# Mutations in an antibody Fv directed at Brugia Bm3989

Target, Bm3989 (possibly a single domain of the protein): MTLYAIQKSSTSINLGITTKHICAICGDRASGKHYGVYSCEGCKGFFKRTVRKDLIYLCRENRNCIIDKRQRNRCQYCRYHKCQSMGMKREGHFL

Starting Fv, with each chain numbered sequentially: VH: QVQLQQWGAGLLKPSETLSLTCGVYGESLSKHAWSWVRQPPGKRLEWIGEINSRGNALYHPSLKSRVTISLDMSKNQFSLNLTSVTAADTAVYFCARIDGRRLDGLDPWGQGTLVTVSS VL: DIQMTQSPSFVSASVGDRVTITCRASQGISNALAWYQQKPGKAPKLVIYAASNLASGVPSRFSGSGSGTEFTLTISSLQPEDFATYYCQHLFIGGSFGQGTKLEIK

All structures and binding outcomes below are computed, and none has been tested by experiment.

## Trial 1: heavy-chain N56->L

Here heavy-chain N56->L keeps predicted binding steady. In CDR-H2, the asparagine only grazes target H81, K82, S85 and M86. Leucine packs against K82, but heavy-chain E50 loses its packing on H81, and the two changes may cancel. The starting sequence remains the working design.

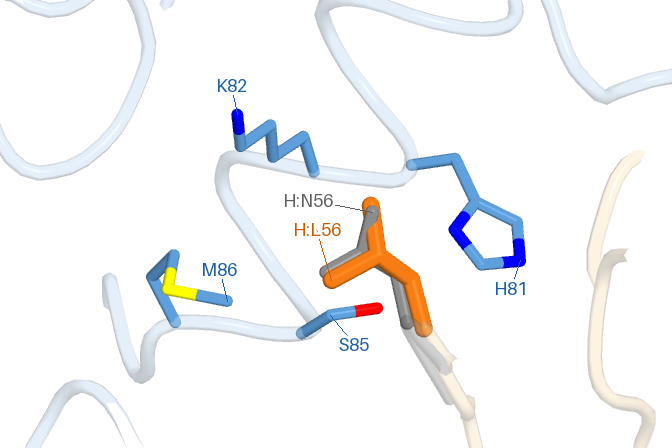
Heavy-chain N56->L beside target H81, K82, S85 and M86, with the old side chain gray, the new one orange and target residues blue. Dashes in these pictures mark polar contacts in a single prediction; the description keeps to bonds found in a majority of the models.

## Trial 2: heavy-chain L103->P

The interface after heavy-chain L103->P is predicted to be less stable. This CDR-H3 leucine packs against target L58, whereas the proline variant cannot be placed reliably on the target. Proline may remove useful hydrophobic surface or constrain the loop. Leucine stays.

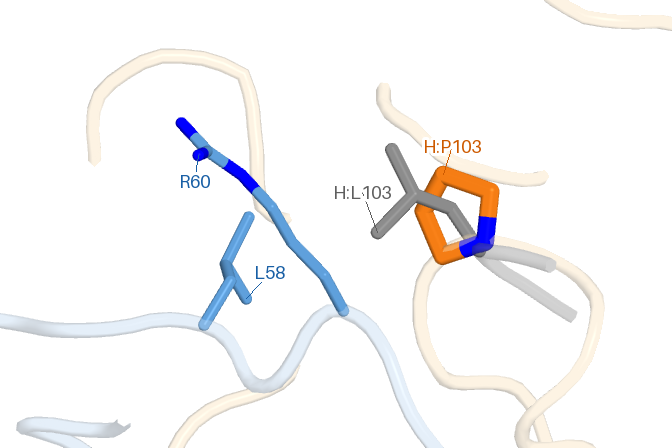
Heavy-chain L103->P beside target L58 and R60.

## Trial 3: heavy-chain L103->S

Swapped into the working design, heavy-chain L103->S impairs modelled binding. Again the pose is uncertain. Small, polar serine lacks proline's rigidity, so the shared problem is plausibly the loss of leucine's fit against target L58. The mutation is dropped.

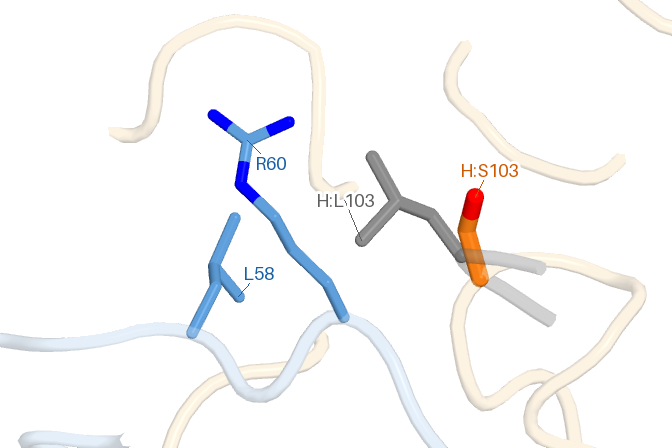
Heavy-chain L103->S near target L58 and R60.

## Trial 4: heavy-chain A57->P, light-chain N31->D and I93->T

Modelling heavy-chain A57->P with light-chain N31->D and I93->T suggests poorer binding, and no dependable pose emerges. Of the original residues, only I93 in CDR-L3 makes substantial contact, packing on target Y77, Y80 and H81. Polar threonine may suit these rings less well, but the effects cannot be separated. None is kept.

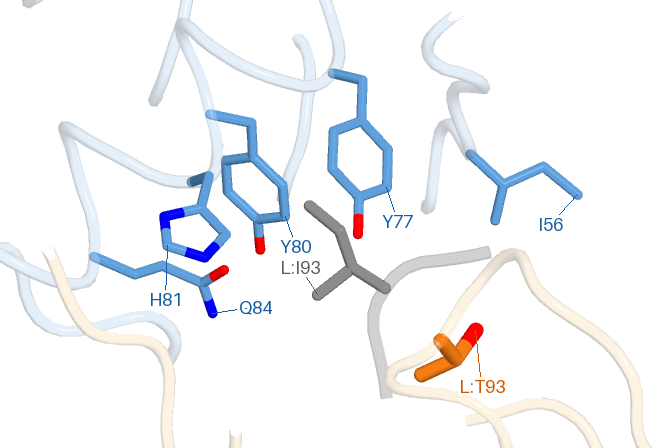
Light-chain I93->T overlaid on the earlier pose, near target Y77, Y80 and H81.

## Trial 5: light-chain I29->P

Light-chain I29->P lowers predicted binding and leaves the pose unresolved. The CDR-L1 isoleucine has no consistent target contact, so contacts do not explain the decline. It may support the loop's shape, and it is retained.

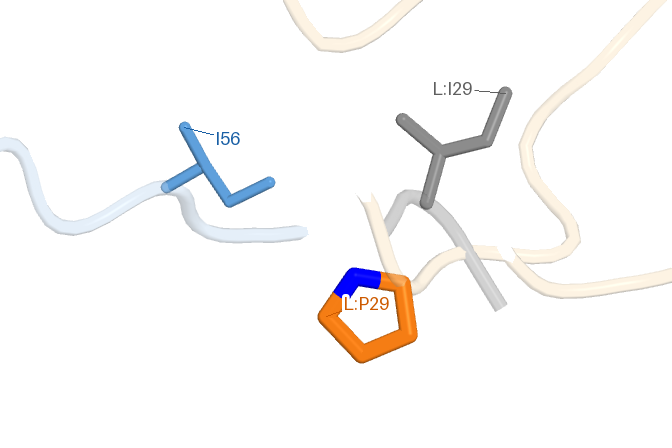
Light-chain I29->P superimposed on the earlier pose, with target I56.

## Trial 6: heavy-chain D104->G

With heavy-chain D104->G, the modelled interface is plausibly more stable. Neither residue at this CDR-H3 position contacts the target consistently, but heavy-chain R54 gains packing on target N64, and light-chain Q27 on target I56. Removing a charge or freeing the backbone may help indirectly. This variant becomes the working design.

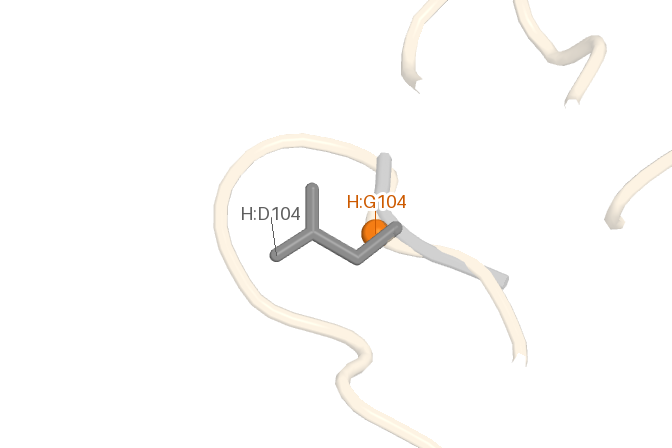
Heavy-chain D104->G, with no target residue close enough to draw.

## Trial 7: heavy-chain E50->R and L103->M

Together, heavy-chain E50->R and L103->M severely impair predicted binding, leaving no reliable pose. In CDR-H2, E50 forms a salt bridge with target R63, hydrogen-bonds to Y77 and packs on H81. Arginine would set like charges together, a likely cause, although methionine may also disturb packing on target L58. Both are discarded.

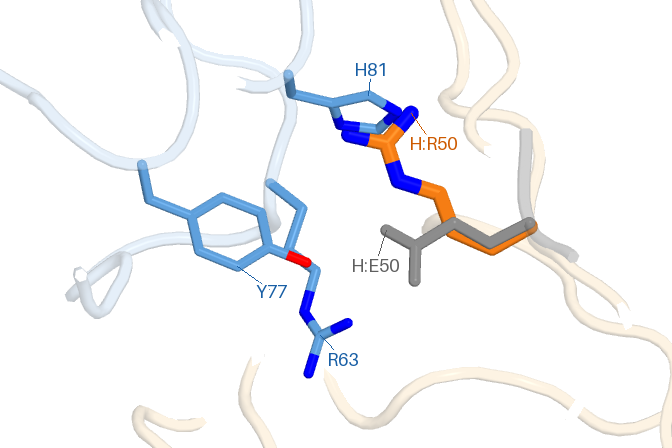
Heavy-chain E50->R overlaid on the earlier pose, beside target R63, Y77 and H81.

## Trial 8: light-chain I29->D

Modelling light-chain I29->D suggests much poorer binding, with no settled pose. The isoleucine only brushes target I56. Since proline is also unfavorable here, CDR-L1 may need this hydrophobic side chain for its own structure. The working design is unchanged.

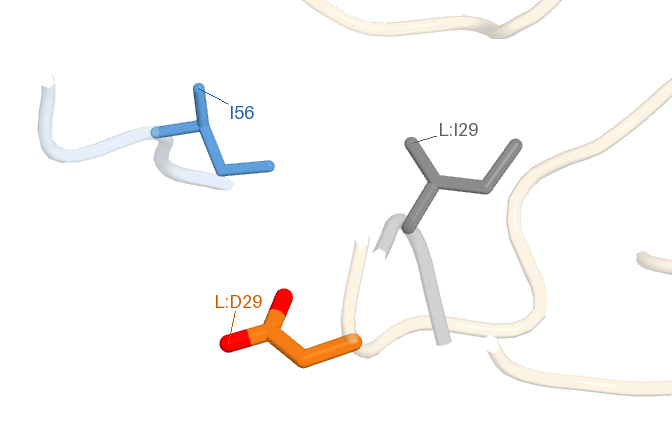
Light-chain I29->D placed on the earlier pose, near target I56.

## Trial 9: heavy-chain R54->T and L58->T

Heavy-chain R54->T with L58->T keeps predicted binding about level. In CDR-H2, T54 gives up arginine's hydrogen bond to the target N64 backbone and most contact with N64 and I66. T58 still packs on target H81 and Q84 and adds a hydrogen bond to H81, while heavy-chain S30 gains one to target N64. Gains may offset losses, and neither mutation is adopted.

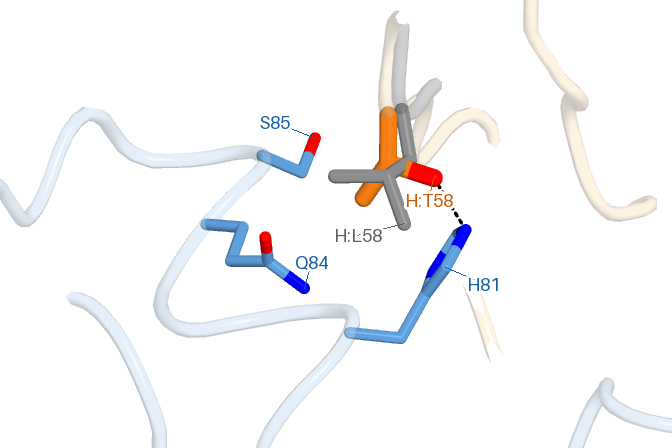
Heavy-chain L58->T beside target H81, Q84 and S85.

## Trial 10: heavy-chain H32->R and L58->M

The interface after heavy-chain H32->R and L58->M is predicted to be far more stable. Position 32 in CDR-H1 remains peripheral, skimming target N64 instead of N62. Where leucine packed on target H81 and Q84, M58 packs on Y77 and H81 and makes a backbone hydrogen bond to H81. Flexible methionine plausibly suits these rings, though neither mutation is tested alone.

Hydrogen bonds to target R63 also rearrange, with heavy-chain G104 gaining one as heavy-chain N52 and light-chain L91 lose theirs. Both mutations are carried forward.

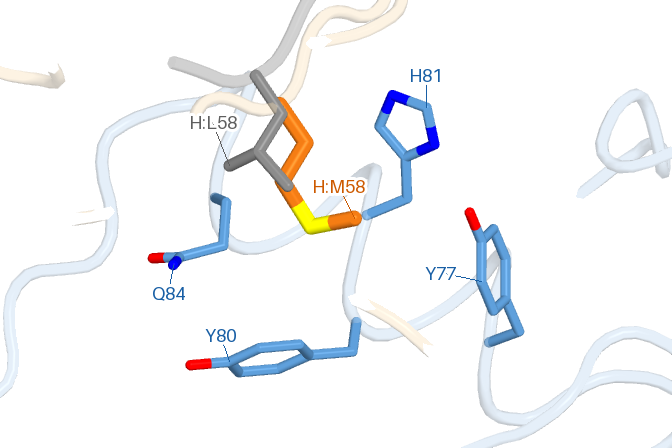
Heavy-chain L58->M among target Y77, Y80, H81 and Q84.

## Trial 11: heavy-chain N56->L

Swapped into the current working design, heavy-chain N56->L boosts predicted binding. Leucine preserves the backbone hydrogen bond to target H81 and packing on K82 and S85, although the hydrogen bond to S85 disappears, as does that from heavy-chain M58 to H81. Position 56 now lies more snugly against the helix than in trial 1, which may explain why a hydrophobic side chain helps this time. Leucine is adopted.

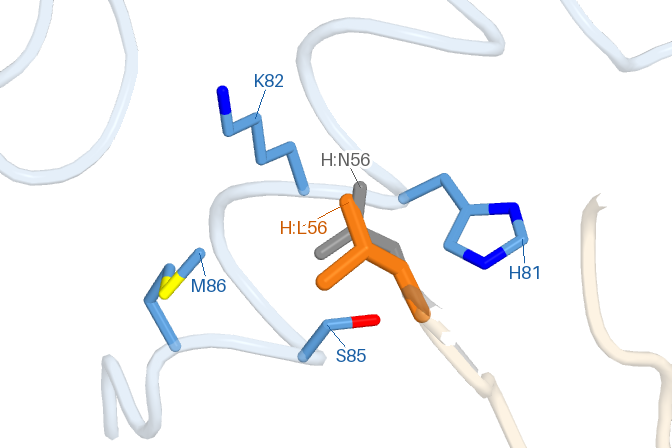
Heavy-chain N56->L against target H81, K82, S85 and M86.

## Trial 12: heavy-chain A57->P

Modelling heavy-chain A57->P suggests essentially unchanged binding. Both residues make a backbone hydrogen bond to target S85, and heavy-chain E50 gains packing on target Y77. CDR-H2 appears to tolerate proline here, but the working design keeps alanine.

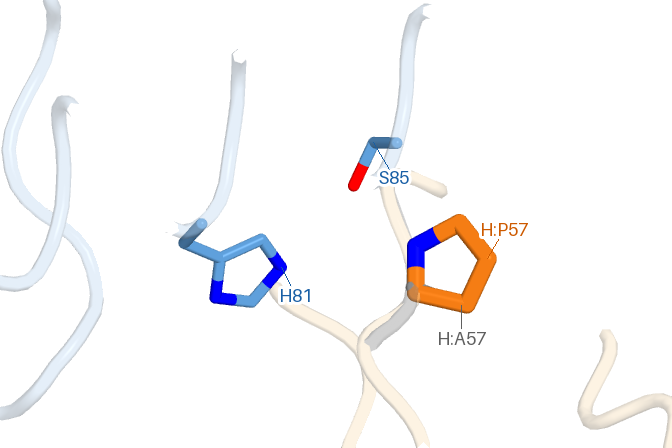
Heavy-chain A57->P near target H81 and S85.

## Trial 13: heavy-chain L103->P

Here heavy-chain L103->P again lowers predicted binding. This time proline packs on target L58, as leucine does, so no lost contact accounts for the result. A poorer fit or an altered loop backbone is possible. Leucine remains.

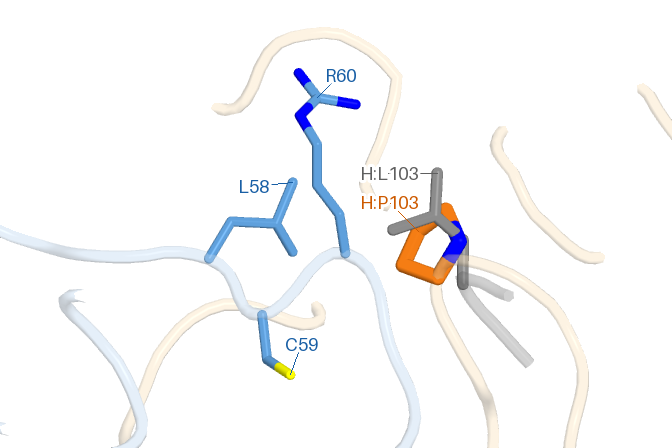
Heavy-chain L103->P beside target L58, C59 and R60.

## Trial 14: heavy-chain A57->P, light-chain I93->V and G94->Y

After heavy-chain A57->P with light-chain I93->V and G94->Y, the modelled interface is plausibly more stable. In CDR-L3, V93 preserves isoleucine's backbone hydrogen bond with target Y57 and its packing on Y57, Y77 and Y80. Y94 hydrogen-bonds to target Y80 and Q84, where glycine had no lasting contact. Heavy-chain P57 now packs on target S85 instead of hydrogen-bonding to it, and heavy-chain E50 and L56 gain packing.

Proline alone is neutral, so the light-chain pair probably contributes, although tyrosine's share is not isolated. All three enter the working design.

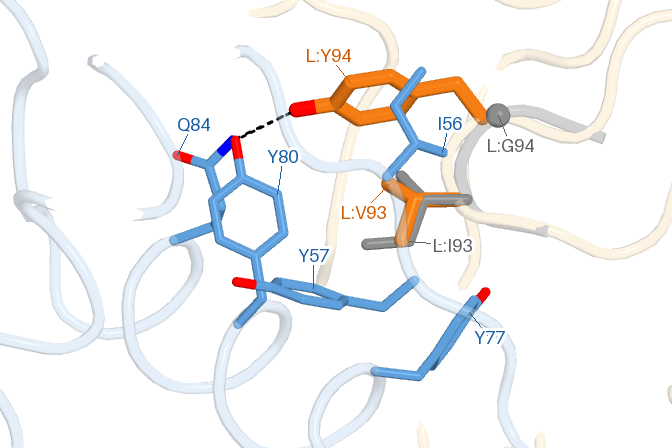
Light-chain I93->V and G94->Y with target Y57, Y77, Y80 and Q84.

## Trial 15: heavy-chain I98->W

Introducing heavy-chain I98->W impairs predicted binding. The CDR-H3 isoleucine packs on target R63, and tryptophan reaches N62 as well. Despite some other gains, heavy-chain L103 loses a backbone hydrogen bond with target E61, and packing on target Q84 and M86 is reduced. The bulky ring may displace neighboring loops, and isoleucine stays.

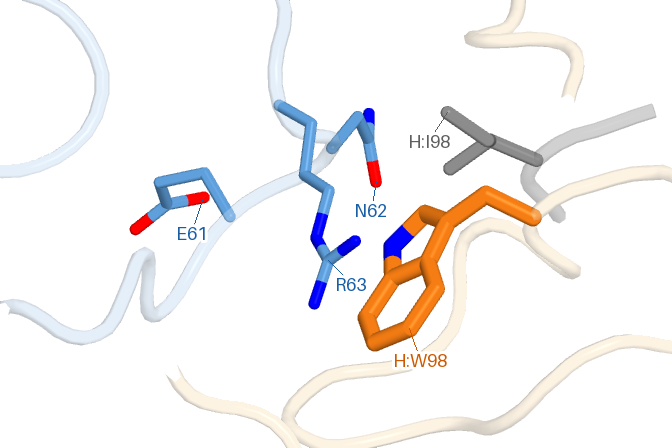
Heavy-chain I98->W beside target E61, N62 and R63.

## Trial 16: heavy-chain R102->H and light-chain N31->W

Modelling heavy-chain R102->H with light-chain N31->W suggests much poorer binding. In CDR-H3, R102 packs against target E61 and forms a salt bridge with it, whereas histidine packs on R60 and hydrogen-bonds to its backbone. The backbone bond from heavy-chain L103 to E61 also goes. In CDR-L1, W31 loses asparagine's faint contact with target R60. Releasing E61 is a plausible cause, though tryptophan may contribute. Neither is kept.

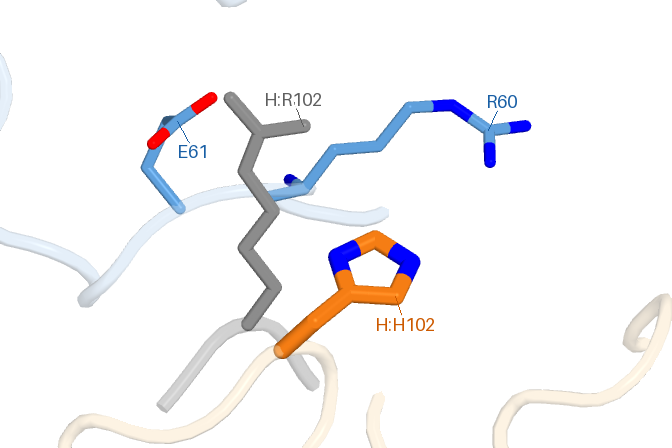
Heavy-chain R102->H near target R60 and E61.

## Trial 17: heavy-chain L56->I and light-chain L91->P

Heavy-chain L56->I with light-chain L91->P sharply lowers predicted binding. I56 packs only on target H81, losing leucine's backbone hydrogen bond there and its packing on K82 and M86. In CDR-L3, P91 replaces marginal contacts with a backbone hydrogen bond to target R63. The pose shifts, and heavy-chain E50 trades packing on target Y77 and H81 for R63. Either isoleucine's branching or proline's rigidity could be responsible, and both are rejected.

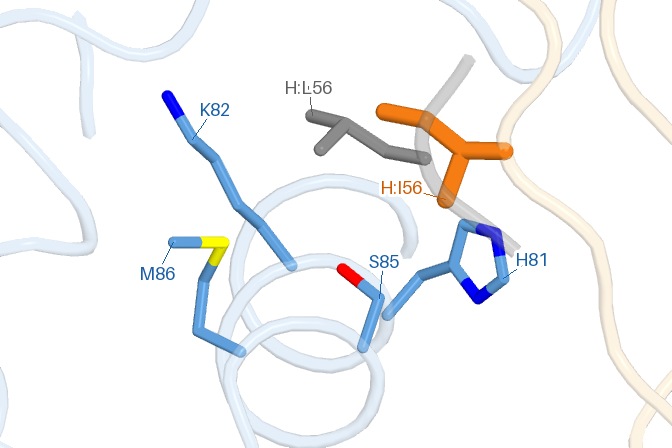
Heavy-chain L56->I beside target H81, K82, S85 and M86.

## The resulting design

The best design is that of trial 14, carrying heavy-chain H32->R, N56->L, A57->P, L58->M and D104->G and light-chain I93->V and G94->Y. Its interface is modelled with confidence, and its predicted binding is far better than at the start.

Final sequence: VH: QVQLQQWGAGLLKPSETLSLTCGVYGESLSKRAWSWVRQPPGKRLEWIGEINSRGLPMYHPSLKSRVTISLDMSKNQFSLNLTSVTAADTAVYFCARIDGRRLGGLDPWGQGTLVTVSS VL: DIQMTQSPSFVSASVGDRVTITCRASQGISNALAWYQQKPGKAPKLVIYAASNLASGVPSRFSGSGSGTEFTLTISSLQPEDFATYYCQHLFVYGSFGQGTKLEIK

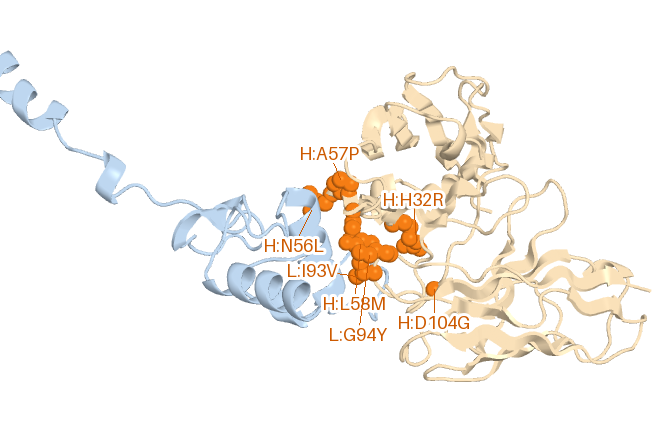
The final complex, with the target pale blue, the binder pale orange and mutated side chains as orange spheres.

## What the target asks of a binder

Along the target loop, the predictions favor complementary charges: heavy-chain E50 opposite target R63, and heavy-chain R102 opposite E61. Polar heavy-chain S53 and R54 hydrogen-bond around target N64, while hydrophobic heavy-chain L103 and light-chain F92 cover target L58.

Against the target helix, they favor leucine at heavy-chain 56, methionine at heavy-chain 58, an aliphatic residue at light-chain 93, and a light-chain Y94 that reaches target Y80 and Q84. Glycine is preferred to aspartate at heavy-chain 104.

The predictions disfavor tryptophan at heavy-chain 98, proline or serine at heavy-chain 103, and proline or aspartate at light-chain 29. Disturbing either salt bridge or the leucine at heavy-chain 56 also looks costly, although that evidence comes only from combined mutations.